User: The target is the HTH hxlR-type domain-containing protein from Candidatus Marsarchaeota.

Target sequence: MLRRRRRGGRVECPLQSMIAKVSKKWSLLVLNQIGIHGEANYNKILRELGGISPKSLADTLKELQNMGLIARSVNDRTPLRVRYTLTENGKSLRSAIIPLLEWAAQATHHTECPILDRRPR

Starting binder: SRPRTFNELIAEAKRLAAELRRKREEYGFSDAEVERALEVGRRGGDPRAPREIREVGRLFARLKRTLDEAVKAAARQ

Predicted starting complex, target first:
Amino acid sequence: MLRRRRRGGRVECPLQSMIAKVSKKWSLLVLNQIGIHGEANYNKILRELGGISPKSLADTLKELQNMGLIARSVNDRTPLRVRYTLTENGKSLRSAIIPLLEWAAQATHHTECPILDRRPR
Amino acid sequence: SRPRTFNELIAEAKRLAAELRRKREEYGFSDAEVERALEVGRRGGDPRAPREIREVGRLFARLKRTLDEAVKAAARQ
Repeated sequence: MLRRRRRGGRVECPLQSMIAKVSKKWSLLVLNQIGIHGEANYNKILRELGGISPKSLADTLKELQNMGLIARSVNDRTPLRVRYTLTENGKSLRSAIIPLLEWAAQATHHTECPILDRRPR
Repeated sequence: SRPRTFNELIAEAKRLAAELRRKREEYGFSDAEVERALEVGRRGGDPRAPREIREVGRLFARLKRTLDEAVKAAARQ
């Protein structure tokens, strides 16, 4: 049974919990959020992934960048703005997890999770 | 045999994910059955679990290992 949401508390999306059992690190979830938006900043990812700490997100972004899976860009004006995009390898890795996300979504009957790429028809 | 490349690991991960989707459709797993299959796969099996649960659990475990290896292969570039 899916866990019920309590008033005054926040629980992560059930699909996020399910994917966390497949991976013990945030790498796949963070990579996916960047891919959904095409380009994302730190605060957007932090808000969308329930339960990730600021430190864990910062560490994960640095790791993904060092692995060549995401690219970081910074404007050269004040205030500085940092944005992340997927590299070609990052896009390839994300394409391999999309079927898993879709499979999990069918199991939960929930389509409002931030980790799903919603496409209205 | 030799270490698999990033691209080989991605191709295998896609094949495993597609097989997992086909089994989900074939068996019509409930949310509880999905959770059970994940746990069985994480623990390395459970001979008392139904055959379908064990099969899907093994696919999840294989997919997890393949994705973890792909991330590591990307780091070697």

Reply: Every structure and binding outcome here is computed, not measured.

User: What do the binder substitutions Lys14→Phe and Lys64→Ser do?

Reply: Predicted affinity falls sharply. In the parent sequence, Lys14 on helix 1 hydrogen-bonds to target Ser95 and lies against Ala96, while Lys64 on helix 3 touches target Val22. The variant cannot be placed reliably, so neither substitution can be singled out.

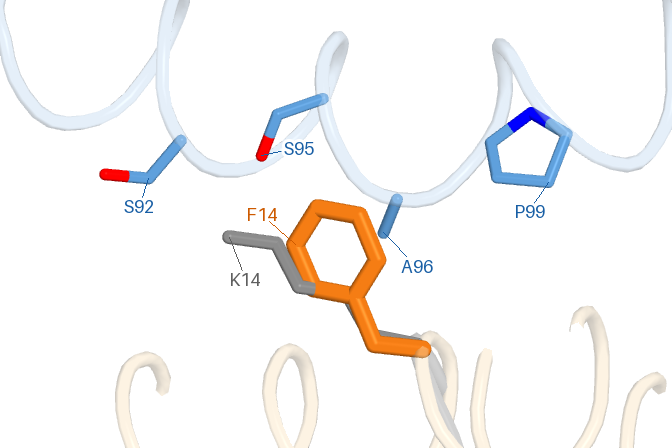
Lys14→Phe is overlaid on the parent's pose near target Ser95 and Ala96, with the old side chain gray, the new one orange and target residues blue. Throughout, dashed lines are the polar contacts of just the one model drawn; the text goes by what most predictions agree on, which may be fewer bonds.

User: What about Gln77→Tyr, at the binder's C-terminus?

Reply: It is predicted to be tolerated, with no gain, so the parent sequence stays. Glutamine hydrogen-bonds to target Asn89, which tyrosine only grazes. That terminal bond apparently contributes little.

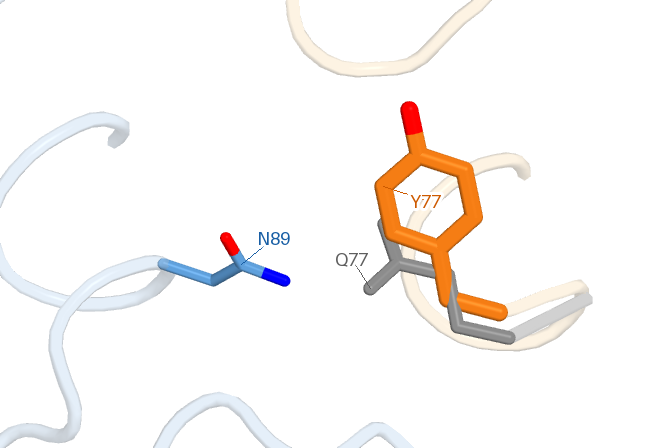
Gln77→Tyr is shown beside target Asn89.

User: How does Ala74→Lys on helix 3 fare?

Reply: The modelled interaction gets weaker. Alanine rests on target Leu69, and lysine also reaches Met67, but binder Leu63 loses target Leu100 and the terminal hydrogen bond disappears. A charged side chain probably suits this nonpolar patch poorly.

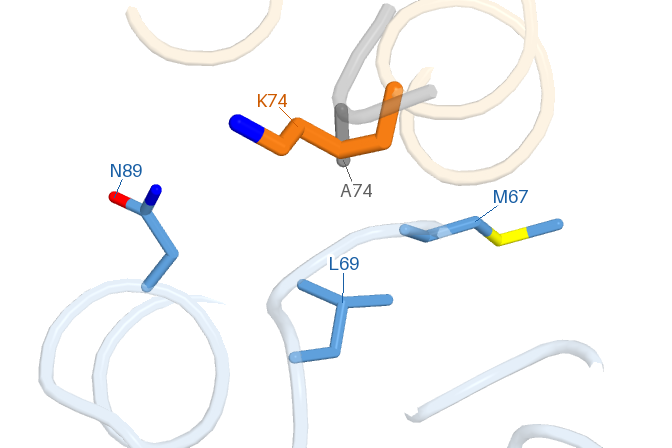
Ala74→Lys is shown with target Met67, Leu69 and Asn89.

User: And Leu67→Lys, on the same helix?

Reply: This is predicted to be severely damaging. Leucine nestles against target Leu28 and Ile97, whereas the lysine variant has no dependable bound arrangement. The likely cause is the cost of burying a charge among hydrophobic side chains.

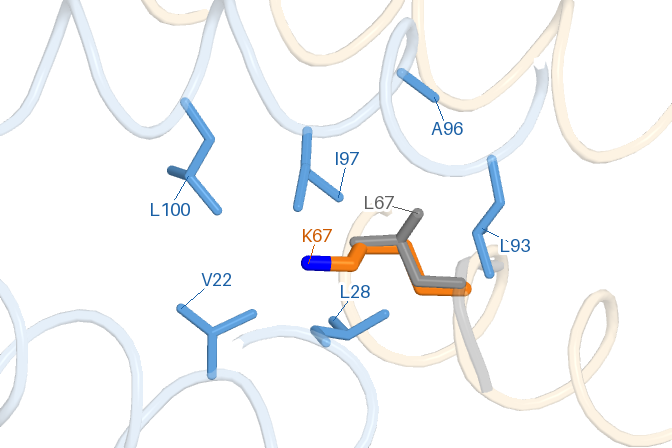
Leu67→Lys is overlaid on the parent's pose among target Val22, Leu28 and Ile97.

User: What happens with Lys14→Arg?

Reply: Predicted affinity is essentially unchanged, and the substitution is not kept. Arginine preserves the positive charge, the hydrogen bond to target Ser95 and the contact with Ala96. Binder Leu63 again loses target Leu100, and binder Gln77 its hydrogen bond, suggesting that those losses alone do not explain the Ala74→Lys result.

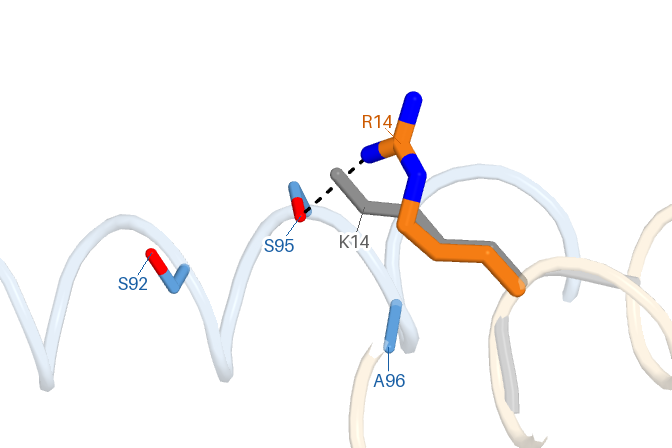
Lys14→Arg is shown with target Ser92, Ser95 and Ala96.

User: What comes of Phe6→Tyr with Leu38→Arg?

Reply: The predicted effect is strongly negative. Phe6 on helix 1 lies against target Asn89 and Ser92, and Leu38 on helix 2 against target Met18 and Lys21. No trustworthy complex emerges for the variant. Both substitutions add polarity, and arginine might repel target Lys21, but their effects cannot be separated.

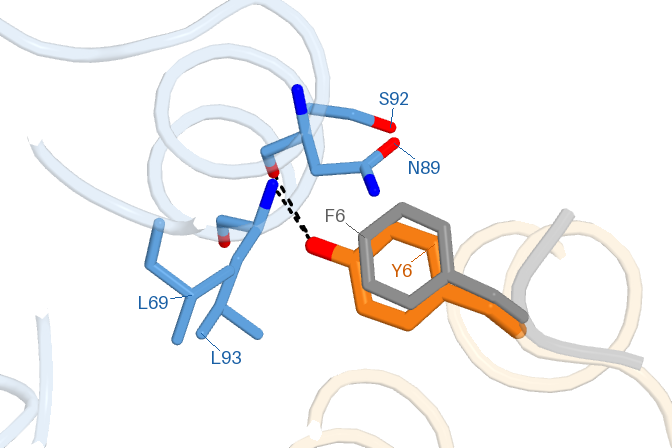
Phe6→Tyr is shown with target Leu69, Asn89, Ser92 and Leu93.

User: How about Ile10→Val and Ala17→Ser, both on helix 1?

Reply: The modelled interaction gets much stronger, and this variant becomes the parent sequence. Valine keeps isoleucine's contacts with target Ser92 and Leu93 but gives up Ala96. Where Ala17 only skims the surface, serine hydrogen-bonds to the backbone of target Ala96 and meets Pro99.

A small hydroxyl seems well suited to this close approach, although the step does not isolate it. The gain comes despite losses elsewhere, including binder Leu20's backbone hydrogen bond to target Trp103.

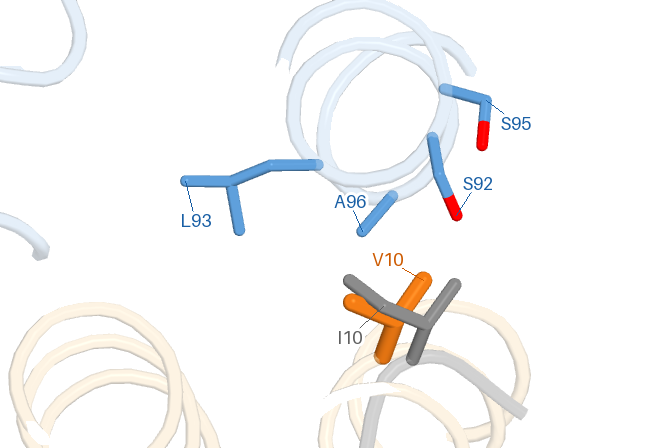
Ile10→Val is shown with target Ser92, Leu93 and Ala96.

User: What do Phe6→Ile and Lys64→Ser do to this parent?

Reply: Predicted affinity falls steeply. Phe6 here sits against target Leu69, Asn89 and Leu93, which the smaller isoleucine scarcely reaches. Ser64 keeps the contact with target Val22 and adds a hydrogen bond to its backbone. Some packing is gained elsewhere, but binder Ser17 loses its hydrogen bond and binder Arg21 its salt bridge to target Glu102. Losing the ring may matter, though Lys64→Ser could share the blame.

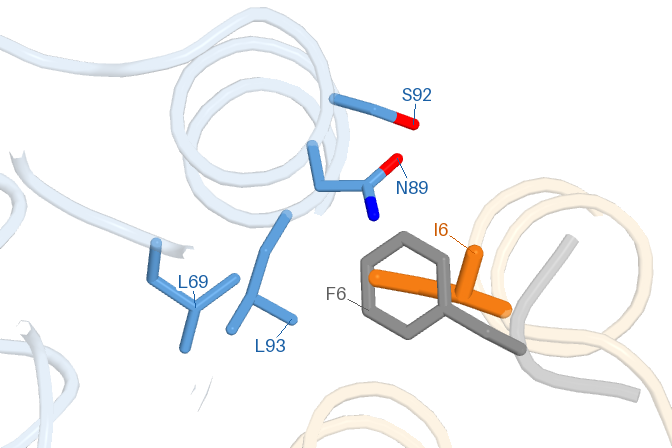
Phe6→Ile is shown with target Leu69, Asn89 and Leu93.

User: And Arg21→Glu with Phe29→Leu?

Reply: The pair is predicted to be damaging. Arg21 on helix 1 pairs with target Glu102 and leans on Trp103. Glutamate loses the salt bridge, hardly meets the tryptophan and may be repelled by Glu102. Binder position 29, in a loop, has no lasting target contact with either side chain, so contacts cannot reveal its role.

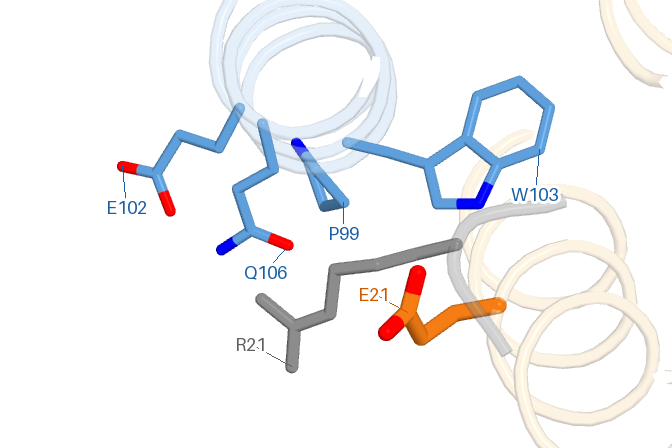
Arg21→Glu is shown with target Glu102 and Trp103.

User: What follows from Val10→Ala and Val34→Leu?

Reply: The modelled interaction weakens. Alanine gives up valine's packing against target Ser92 and Leu93, only brushing Ser92 and Ala96. On helix 2, Leu34 touches target Met18 and Trp103 just as valine does. Underfilling position 10 is a plausible cause, though leucine's extra bulk could also count.

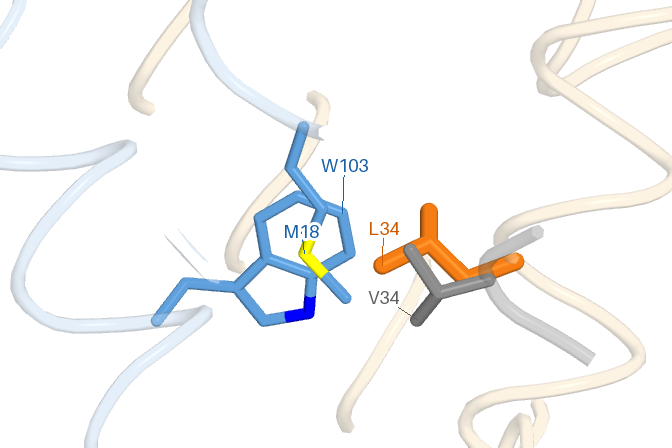
Val34→Leu is shown with target Met18 and Trp103.

User: How does the step with Phe29→Val and Ala74→Phe turn out?

Reply: Its predicted effect is heavily negative. Phe74 extends alanine's contact with target Leu69 to Met67, Gly68 and Asn89, while binder Leu38 loses target Met18. Binder position 29 still makes no sustained contact. The added ring may shift the binder, or the loop substitution may disturb its fold; touching more residues does not ensure a better fit.

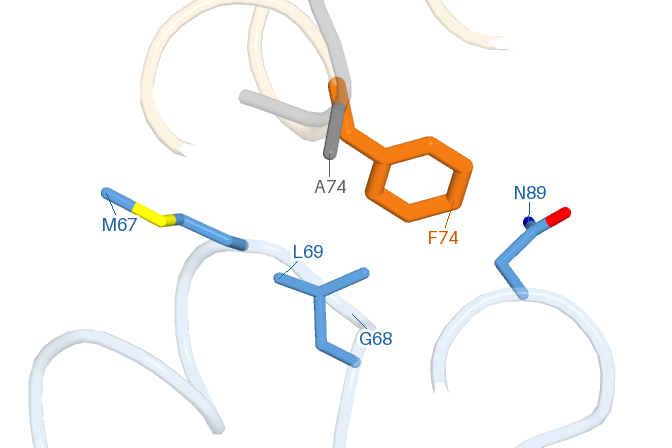
Ala74→Phe is shown with target Met67, Gly68, Leu69 and Asn89.

User: What about Arg21→Leu and Arg24→Ile on helix 1?

Reply: Together they are predicted to be tolerated, without an advantage, so the parent sequence stands. Both new side chains still lie against target Trp103, although position 21 loses its salt bridge to target Glu102 and position 24 its contact with target Ala107. The bridge thus seems dispensable when nonpolar packing on the tryptophan remains.

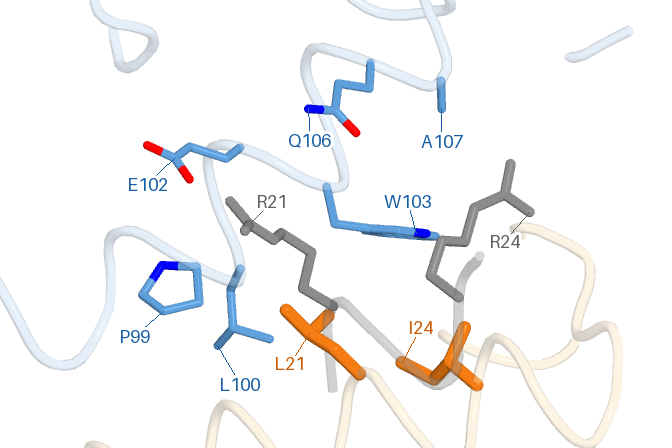
Arg21→Leu and Arg24→Ile are shown with target Glu102, Trp103 and Ala107.

User: What do Ala18→Ser and Leu20→Ile do on that helix?

Reply: They are predicted to be advantageous, and both enter the parent sequence. Ala18 only grazes target Pro99, and Leu20 target Leu100 and Trp103. Now Ser18 settles against Pro99 and Ile20 against Leu100. Binder Ser17 also reaches Leu100, while some contacts lapse, including binder Phe60's with target Trp103. These modest changes in shape may jointly seat helix 1 more snugly.

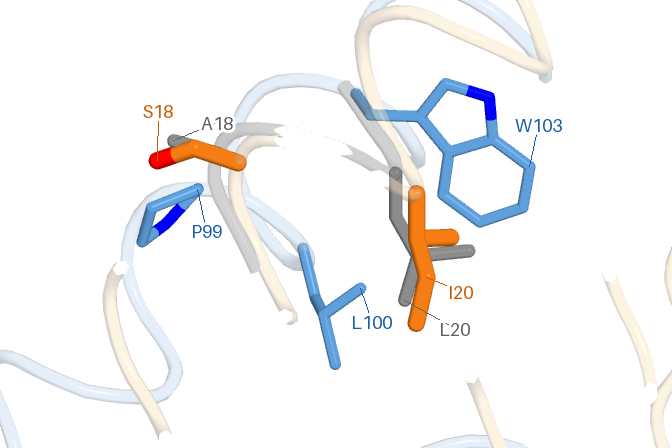
Ala18→Ser and Leu20→Ile are shown with target Pro99, Leu100 and Trp103.

User: What is the result of Lys14→Phe with Ser17→Ala?

Reply: There is a large fall in predicted affinity. In the parent, Lys14 touches target Ala96, and Ser17 bonds to that residue's backbone while contacting target Pro99 and Leu100. The variant has no reliable placement. Alanine lacks the bonding hydroxyl, but Lys14→Phe also features in an earlier damaging pair, so either could be responsible.

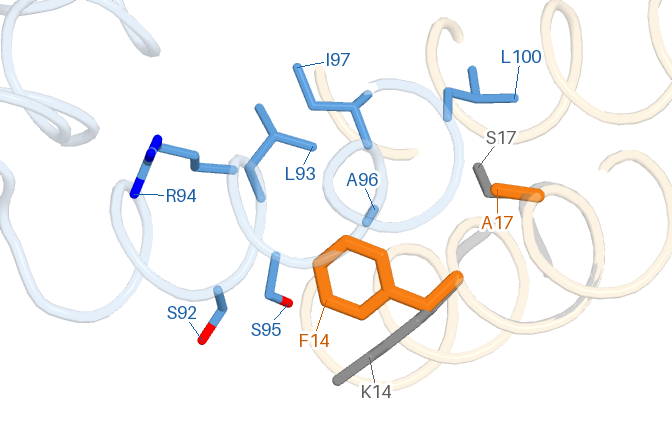
Lys14→Phe and Ser17→Ala are overlaid on the parent's pose near target Ser95, Ala96 and Leu100.

User: And Arg21→Met with Ala70→Phe?

Reply: The modelled interaction gets far weaker. The parent's Arg21 engages target Glu102 and Trp103, and Ala70 on helix 3 just brushes target Leu93; the variant's contacts are uncertain. Since leucine at position 21 is tolerated in an earlier pair, crowding by Phe70 is the likelier explanation.

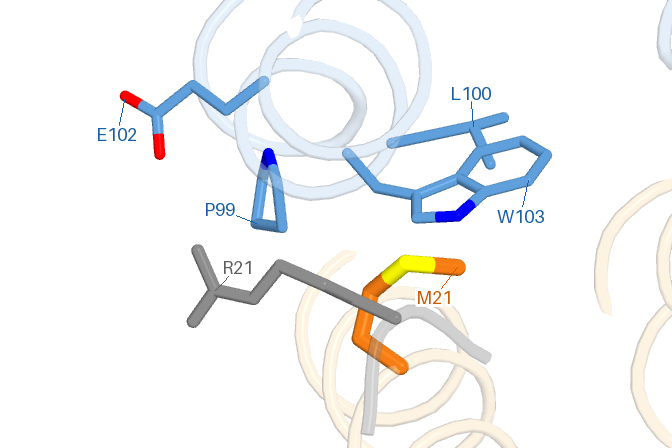
Arg21→Met is shown with target Pro99, Glu102 and Trp103.

User: How do Leu38→Ala and Ala70→Arg fare?

Reply: This step is predicted to be very damaging, and it yields no convincing complex. Alanine probably cannot replace leucine's packing against target Met18 and Lys21, while arginine would put bulk and charge where Ala70 approaches the nonpolar target Leu93. Either or both could account for the loss.

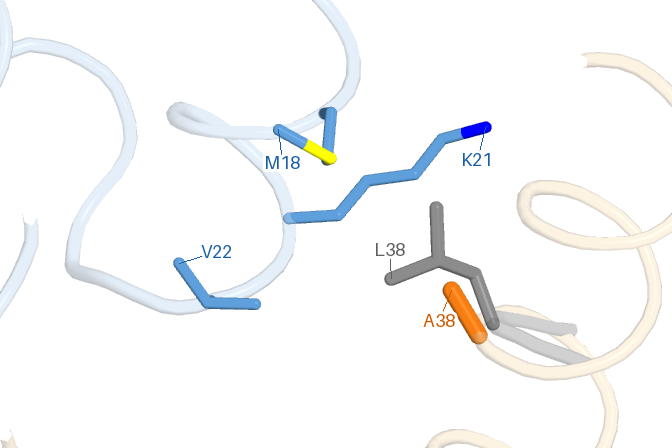
Leu38→Ala is overlaid on the parent's pose near target Met18, Lys21 and Val22.

User: What happens with Val71→Phe on helix 3?

Reply: Predicted affinity rises, and the substitution is kept. Valine contacts only target Met67, whereas phenylalanine also reaches Ser27, Leu28, Leu69 and Leu93. Nearby, binder Leu67 trades target Leu28 for Ser23. The ring appears to fill a largely hydrophobic pocket, and because it is the only substitution, the gain belongs to it.

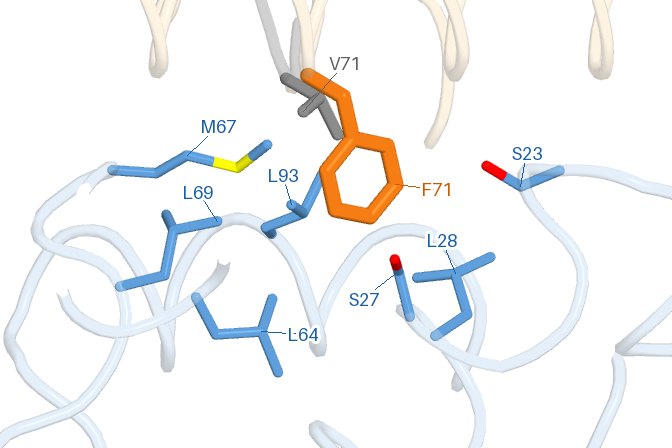
Val71→Phe is shown with target Ser27, Leu28, Met67, Leu69 and Leu93.

User: Which design ranks highest overall?

Reply: The one carrying Ile10→Val, Ala17→Ser, Ala18→Ser, Leu20→Ile and Val71→Phe. Its interface is confidently modelled, and its predicted interaction is much stronger than the starting binder's.

Final binder: SRPRTFNELVAEAKRLSSEIRRKREEYGFSDAEVERALEVGRRGGDPRAPREIREVGRLFARLKRTLDEAFKAAARQ

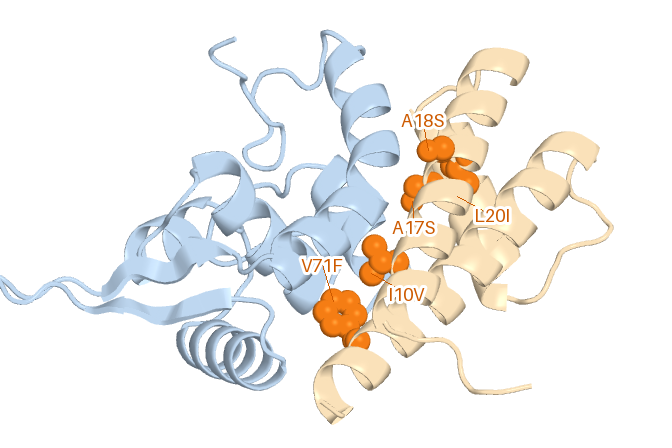
The final complex is shown with the target pale blue, the binder pale orange and the side chains that differ from the start as orange spheres.

User: What does this target want from a binder?

Reply: The predictions favor hydrophobic side chains on binder helix 3, with the clearest evidence at two positions: an aromatic ring at 71, among target Leu28, Met67, Leu69 and Leu93, and leucine at 67, beside target Val22.

Paired substitutions support the rest less directly. On helix 1, they favor phenylalanine at 6 and valine at 10 near target Leu93, small serines at 17 and 18 along target Ala96 and Pro99, and isoleucine at 20 against target Leu100. Binder positions 21 and 24 accept arginines or aliphatic side chains that reach target Trp103. On helix 2, the preferred design keeps Val34 on that tryptophan and Leu38 against target Met18 and Lys21.

The predictions argue against lysine at binder positions 67 and 74. More tentatively, they disfavor bulk at 70 or 74, glutamate at 21, serine at 64, replacing Phe29, and phenylalanine at 14, where lysine and arginine serve about equally well.